Fitting a minibinder to a Clostridium nuclear transport factor 2 family protein

A surface that mixes hydrocarbon with charged and polar groups poses a double problem: a binder must shield the oily side chains from water while leaving the polar ones solvated or suitably paired. The site considered here, on a nuclear transport factor 2 family protein from Clostridium, is such a surface. All structures and outcomes below are computed predictions, untested by experiment.

Target sequence: MKILISTITALNLLLSNGSVAQSNVNRSPRIIDAFILAYDAMIKGNNEPILDYLILDMESVYFADTTPVERERAIQYFQKYNKPVLNASLFKLQQIGLADEMGNLKIKGTLLMMTSVQSGEKQGLIVEGYKYYGPVGAARFKITLDVINDKWQVIKVDLLSIS

Starting 78-residue minibinder: QLVLEITPAQLPAALDFMDDIYYEEKEKRGKSGDGNLDYSHLFKIEVDGDKFKIRAINNDDLLIELAEKLSEYFASLQ

Backbone model:
């Protein structure tokens, strides 16, 4: 099974079949695509390499409007870096024993997380987050995105700090 | 003291199946989503060299379910 859907509830099998509904969904840019681009911008935004695991935090409240299929699409997008891709927050990693209470990771991972998502101009977004290796090894980014020709695009990447 | 040992290549799928089991258990135990159940109540993972050891907390049936899901998944990839 290449795609794992992690909701329990059924589902809603999101398949709704109305052709019309599918057409409308396919024509609107999805917020998951903005978040994929934001995380990819954090990877490319400085010279720190991805370690043994790429960990995407898609568990925060910002992802509440995304679907499991969309989140699996994000996992597939990041396969291009040739590392195992996990979906986990720092909190989940701590709860299951893959990070300690100080936030040190017990696996050699690069964790991408969002700390703020705000409206930008008109249809755009401003995402702030971290490329996180540990409590004293994280880079903070601000990613400005907008919808141009019905597609999300990164407009600007700002490295705010390195700790 | 049942322990499931997995490799690094199996870790992504293991986390996904652990999520499935967690949300099923949370739904069974709470109607209001009261948050009494978290991952530390169900599973722990210990890093042991280049392998991971997973234990279920207080319910080895959940670990057996995890092992069955992993076995079926990886068999299907042949």
């Amino acid at each position: 099974m290449k795609i794992l859907i992690s909701t329990i509830t059924a589902l809603n099998l999101l398949l709704s079949n109305g052709s019309v509904a599918q057409s409308n969904v396919n024509r609107s840019p999805r917020i998951i695509d903005a978040f994929i681009l934001a995380y990819d911008a954090m990877i490319k935004g400085n010279n720190e390499p991805i370690l043994d695991y790429l960990i995407l935090d898609m568990e925060s409240v910002y992802f509440a409007d995304t679907t499991p299929v969309e989140r699996e699409r994000a996992i597939q997008y990041f396969q291009k870096y040739n590392k195992p891709v996990l979906n986990a927050s720092l909190f989940k990693l701590q709860q299951i024993g893959l990070a300690d209470e100080m936030g040190n990771l017990k696996i050699k991972g690069t964790l991408l997380m969002m700390t703020s998502v705000q409206s930008g101009e008109k249809q755009g977004l401003i995402v702030e987050g971290y490329k996180y290796y540990g409590p004293v090894g994280a880079a903070r980014f601000k990613i400005t995105l907008d919808v141009i020709n019905d597609k999300w695009q990164v407009i600007k990447v700002d490295l705010l700090s390195i700790s | 003291q049942l322990v499931l040992e997995i490799t690094p290549a199996q870790l992504p799928a293991a986390l996904d199946f652990m999520d499935d089991i967690y949300y099923e258990e949370k739904e069974k135990r709470g109607k209001s989503g009261d948050g009494n159940l978290d991952y530390s109540h169900l599973f722990k993972i210990e890093v042991d060299g280049d392998k991971f050891k997973i234990r279920a907390i207080n319910n080895d049936d959940l670990l057996i379910e995890l092992a069955e899901k992993l076995s079926e998944y990886f068999a299907s990839l042949q």

Initially, the binder's first helix sets Leu11, Pro12 and Leu15 against target Leu86, while its Asp19 forms a salt bridge with target Lys92. A binder loop meets target Gln95, and the strand residues Ile45, Val47 and Phe52 together cover target Tyr53, Ile96, Leu98, Lys106 and Ile107. Each round mutates the running best, and only improvements are carried forward.

Round 1, Y23D+R29Y+K31A+D38N, is expected to leave binding about the same. Of these binder residues only Asp38 has a steady partner, target Gln95, and asparagine loses that hydrogen bond. Binder Ser40 meets Gln95 in the shifted pose, perhaps compensating.

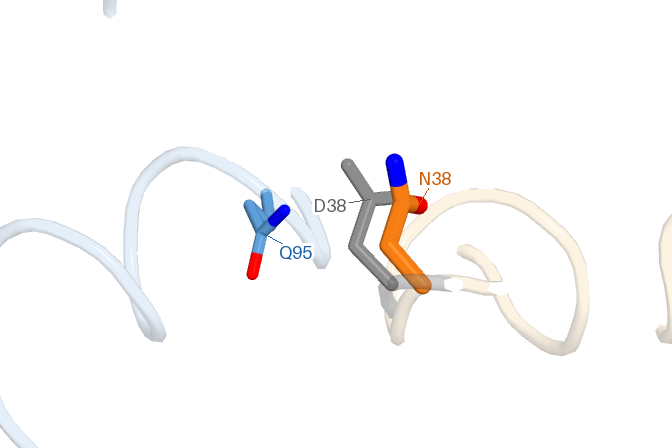
D38N beside target Gln95, with the old side chain gray, the new one orange and the target blue. Here and below, any dashes link polar atoms that lie close in one sampled model; only those that persist from model to model count as bonds in the text.

In round 2, V47Y is expected to bind much like the starting design. The larger side chain trades target Lys106 for Ile107 as the pose moves, suggesting that this strand position can accommodate a ring without profiting from it.

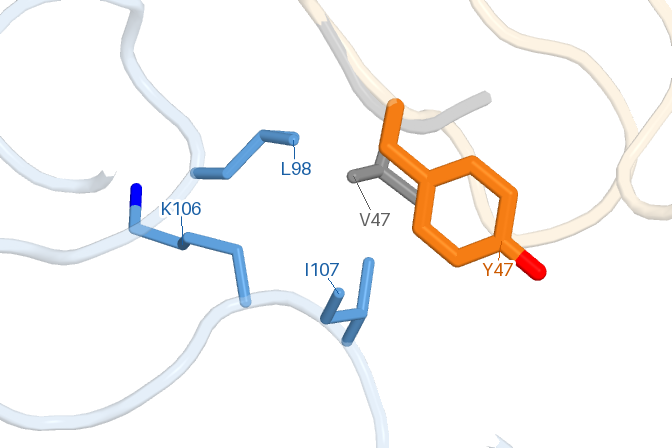
V47Y with target Leu98, Lys106 and Ile107.

Round 3 introduces L11I+I45Y, and a far weaker binder is expected. Beforehand, Leu11 rests against target Tyr53 and Leu86, while Ile45 contacts target Ile96 and Leu98 and hydrogen-bonds to Ile96, backbone to backbone. The mutant cannot be placed reliably. Altered branching or aromatic bulk may spoil the fit, but neither mutation is isolated.

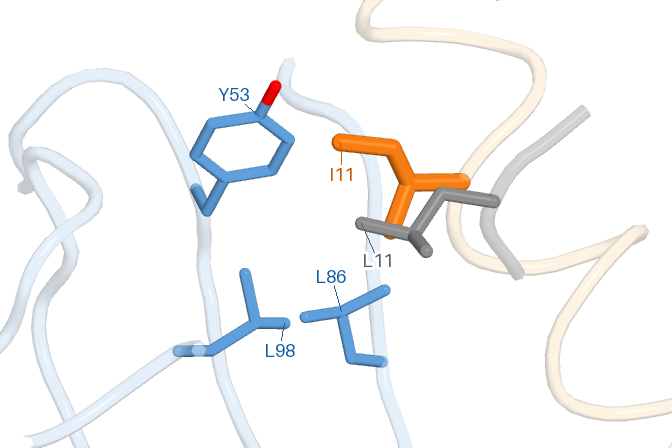
L11I with target Tyr53, Leu86 and Leu98.

With P12I+E24F, round 4 is expected to give a weaker binder. Ile12 keeps proline's contact with target Leu86 and adds Pro84, while position 24 stays off the interface. The shifted pose, however, separates binder Leu11 from target Leu86 and binder Met18 from target Ile96, which may outweigh the gain.

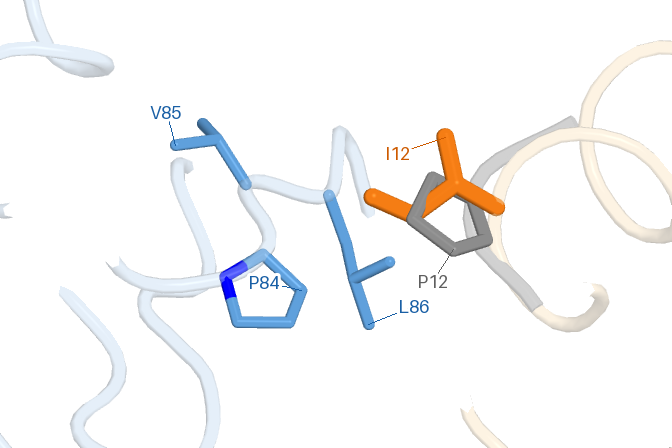
P12I with target Pro84, Val85 and Leu86.

The M18I variant of round 5 is expected to be a stronger binder and becomes the running best. Methionine lies against target Ile96, whereas isoleucine has no lasting partner. The binder resettles, its Ser40 reaching target Gln95 and its Ile45 losing side-chain contact with Ile96. The benefit may therefore be indirect, arising from how the helix sits.

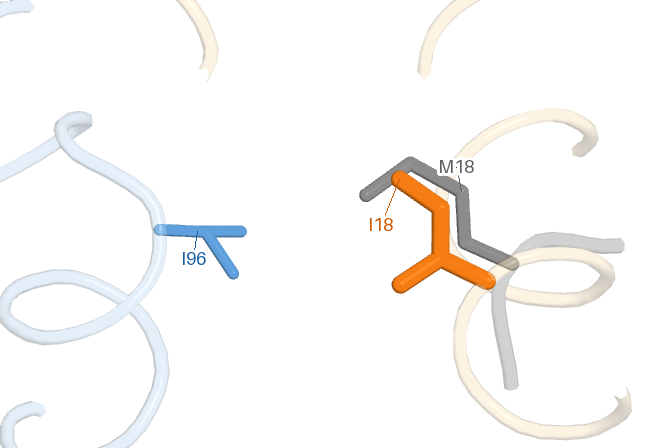
M18I beside target Ile96.

For round 6, D38Q+V47I, expected binding is essentially unchanged. Gln38 hydrogen-bonds to target Gln95, which Asp38 by now only leans against, and Ile47 reaches target Leu98 as well as Lys106. Added contacts do not necessarily improve a design.

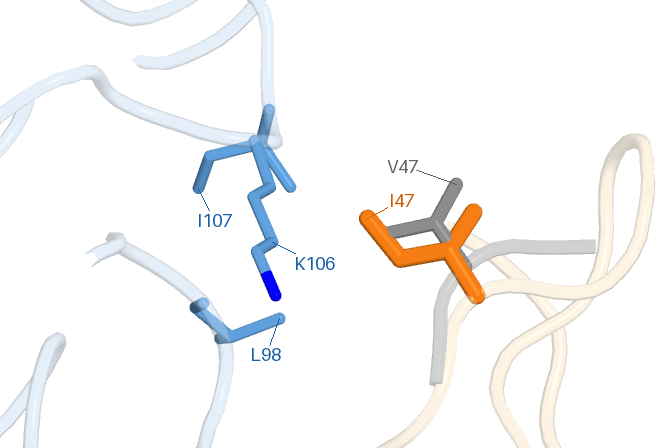
V47I with target Leu98, Lys106 and Ile107.

Round 7 applies L2E+E72D, giving what is expected to be a stronger binder, and both mutations are kept. Neither binder position engages the target before or after. The pose shifts, and binder Ser40 and Lys44 lose, respectively, their packing and hydrogen bond with target Gln95. The contacts do not explain this improvement.

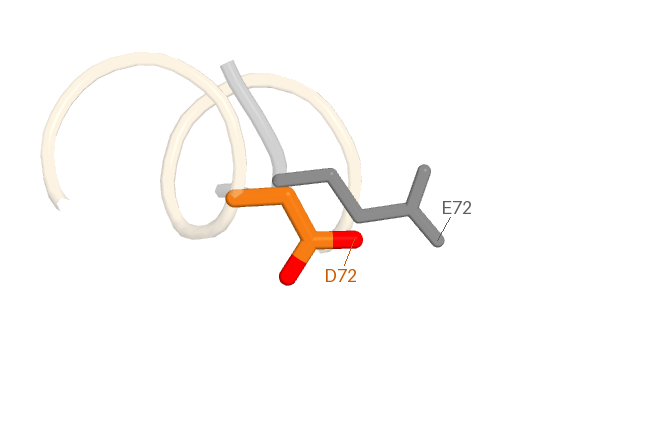
The binder's E72D mutation, with the old binder laid onto the new pose.

A far weaker binder is expected from D19I+K44F in round 8. Isoleucine gives up the salt bridge to target Lys92 and merely grazes Glu59 and Asn87, while Phe44 settles against target Ile96 and Gly97, where lysine made little contact. Losing the charge pair in a polar neighborhood is a plausible cause, although the phenylalanine and the altered pose could contribute.

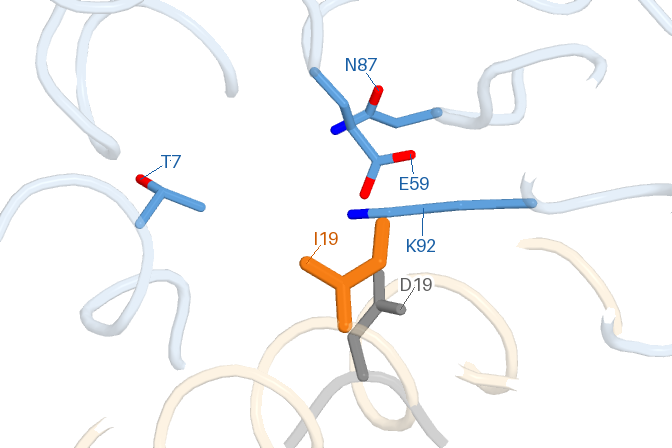
D19I with target Thr7, Glu59, Asn87 and Lys92.

Round 9 combines A9E+L15V+D38Q+H41D, and the result, expected to be a stronger binder, becomes the running best. In a shifted pose, position 15 moves from target Leu86 to Ile96, Gln38 adds a hydrogen bond to target Gln95, and binder Ser40 returns to that residue. Positions 9 and 41 remain without steady partners. Since D38Q brought no gain alongside V47I, the smaller valine may matter, but credit belongs to the set.

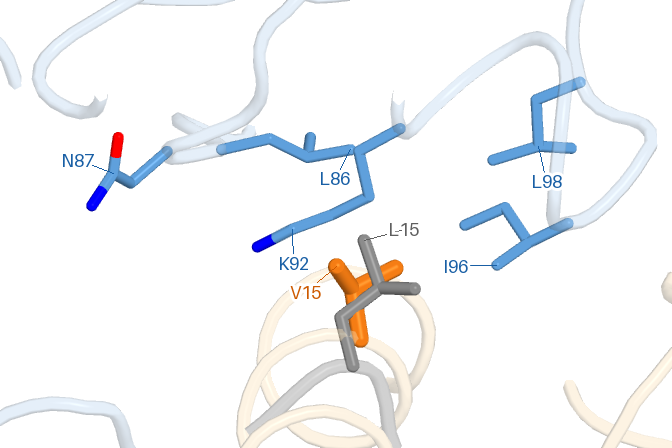
L15V with target Leu86, Asn87, Lys92, Ile96 and Leu98, the old binder laid onto the new pose.

In round 10, D19E+Q38D+S40D+F52L makes little difference to expected binding. Glu19 preserves the salt bridge to target Lys92. The loop aspartates largely withdraw from target Gln95, and Leu52 only skims target Tyr53 and Ile107, which phenylalanine covered. Why these losses cost so little is unclear.

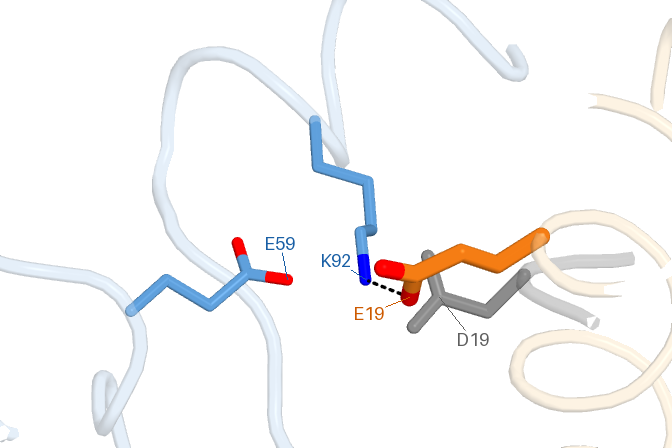
D19E with target Glu59 and Lys92.

R29Y alone, in round 11, is expected to be neither a stronger nor a weaker binder. This fits a helix position where neither arginine nor tyrosine keeps contact with the target.

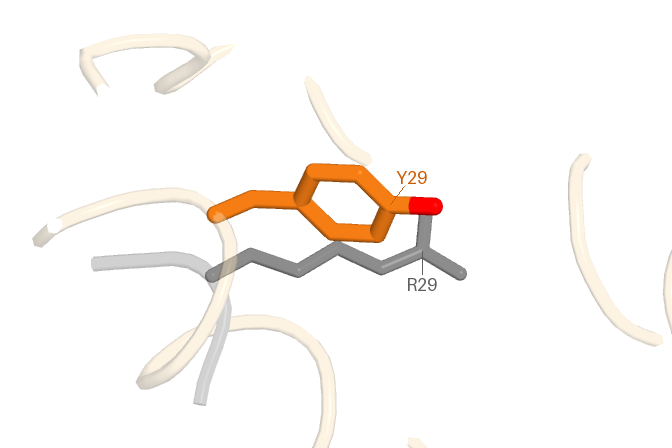
R29Y on the binder.

Round 12 brings L11A+A13I+F17Y+Q38R, which is expected to be a far weaker binder. Alanine retains target Tyr53 but loses Leu86 and Leu98, and Arg38 leaves target Gln95; positions 13 and 17 stay unengaged. As the pose moves, binder Ile45 loses its backbone hydrogen bond to target Ile96. Shortening a hydrophobic anchor may help unseat the strand, though the mutations cannot be separated.

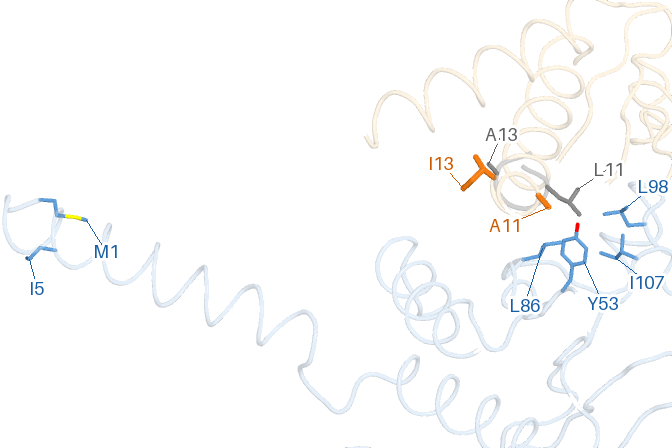
L11A+A13I with target residues including Tyr53, Leu86, Leu98 and Ile107.

Comparable binding is expected for L42V+V47I in round 13. Position 42 remains outside the interface, Ile47 again adds target Leu98, and binder Lys44 regains its hydrogen bond to the backbone of target Gln95. Valine appears sufficient at position 47.

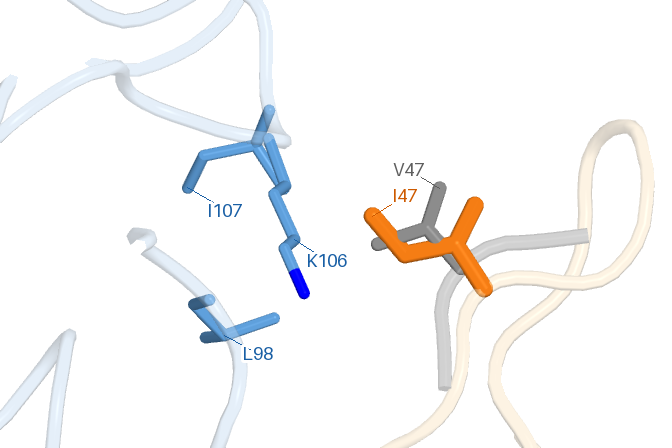
V47I beside target Leu98, Lys106 and Ile107.

The round 14 design, P12Y+V15M+F17M+S40Y, is expected to be a weaker binder. Tyr12 exchanges target Pro84 and Val85 for Ile75 and a hydrogen bond to target Glu72. Positions 15 and 40 keep their partners, and 17 still has none. Binder Leu11 is displaced from target Tyr53 and Leu98, suggesting, as in round 4, that disturbing its packing is costly.

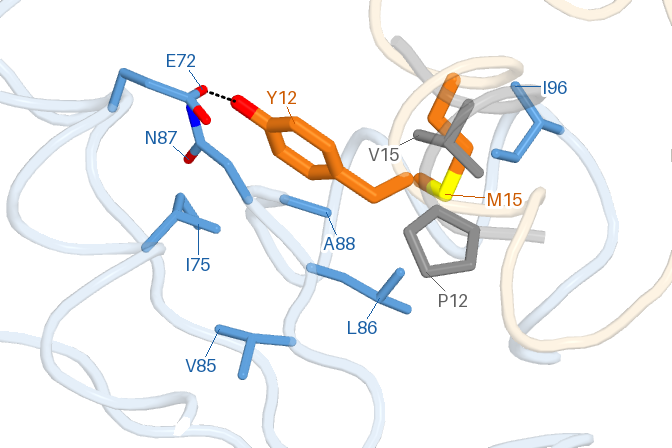
P12Y+V15M with target residues including Glu72, Ile75, Leu86 and Ile96.

Round 15, L42V+E68Q, leaves expected binding where it was. Neither the shortened loop side chain nor the neutralized helix residue has a steady target partner, before or after.

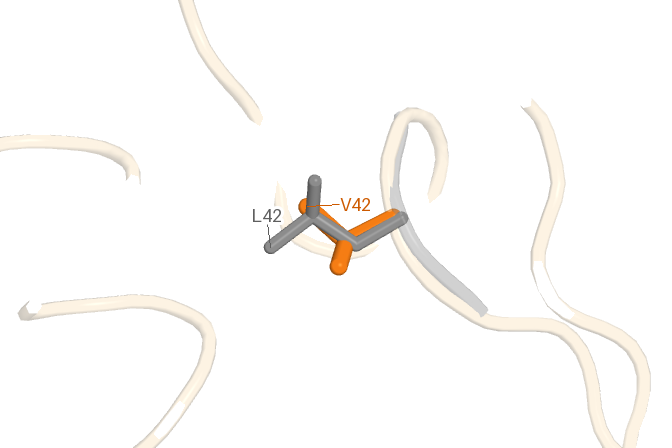
L42V on the binder.

With E9A+Q38L in round 16, a binder of similar strength is expected. Position 9 stays free, and leucine, lacking an amide, loses the hydrogen bond and most contact with target Gln95. That bond seems dispensable here.

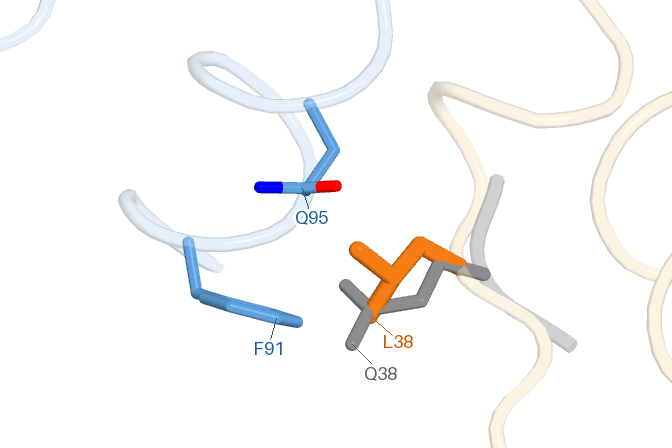
Q38L with target Phe91 and Gln95.

In round 17, A13W+F74L is expected to bind about as well as the running best. Neither position holds onto the target in either form, and a new backbone hydrogen bond from binder Pro8 to target Tyr53 brings no evident benefit.

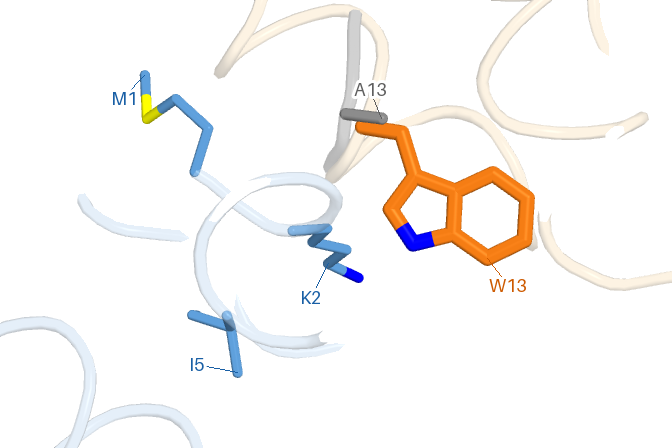
A13W with target Met1, Lys2 and Ile5.

Round 18 makes Y39Q+F52Y+Y73W+L77M, with no appreciable change expected in binding. Gln39 still lies against target Lys92 and Ile96 but loses the backbone hydrogen bond to Gln95. Tyr52 keeps target Ile107 and replaces packing against Tyr53 and Leu98 with a hydrogen bond to Tyr53. Positions 73 and 77 stay clear, and the gains and losses may simply balance.

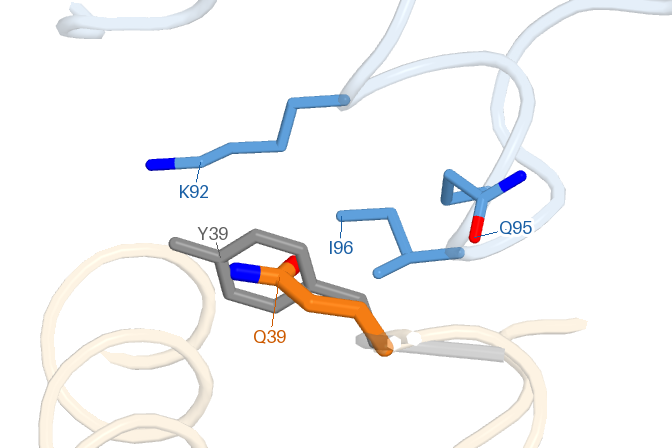
Y39Q with target Lys92, Gln95 and Ile96.

The overall best is the round 9 design, carrying L2E+A9E+L15V+M18I+D38Q+H41D+E72D. It is expected to be a far stronger binder than the starting design, and its interface is predicted with confidence.

Final sequence: QEVLEITPEQLPAAVDFIDDIYYEEKEKRGKSGDGNLQYSDLFKIEVDGDKFKIRAINNDDLLIELAEKLSDYFASLQ

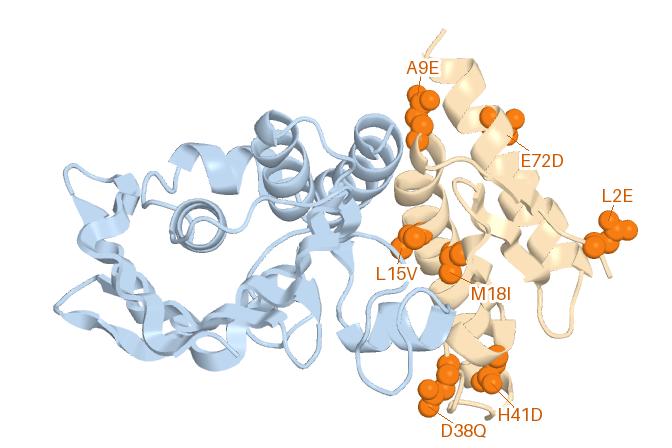
The final complex, with the target pale blue, the binder pale orange and side chains that differ from the start as orange spheres.

For this target, the predictions favor a hydrophobic contact surface with a charge pair beside it. On the binder helix, that means leucine at 11 spanning target Tyr53, Leu86 and Leu98, compact proline at 12 against target Pro84 to Leu86, and valine at 15 against target Ile96. Position 19 suits either acidic side chain, paired with target Lys92, and isoleucine is preferred to methionine at 18. On the strands, the favored arrangement keeps Ile45 backbone-bonded to target Ile96, with valine at 47 against target Lys106 and phenylalanine at 52 against target Tyr53, Leu98 and Ile107.

Binder positions 47 and 52 accept other hydrophobic or aromatic side chains, and the loop at 38 to 40 tolerates several substitutions around target Gln95. The changes to avoid, all inferred from combined mutations, are reshaping or shortening Leu11, enlarging Pro12, putting a ring at 45 and removing the charge at 19. Phenylalanine at 44 and arginine at 38 also warrant caution, since each appears only in a design predicted to bind far more weakly.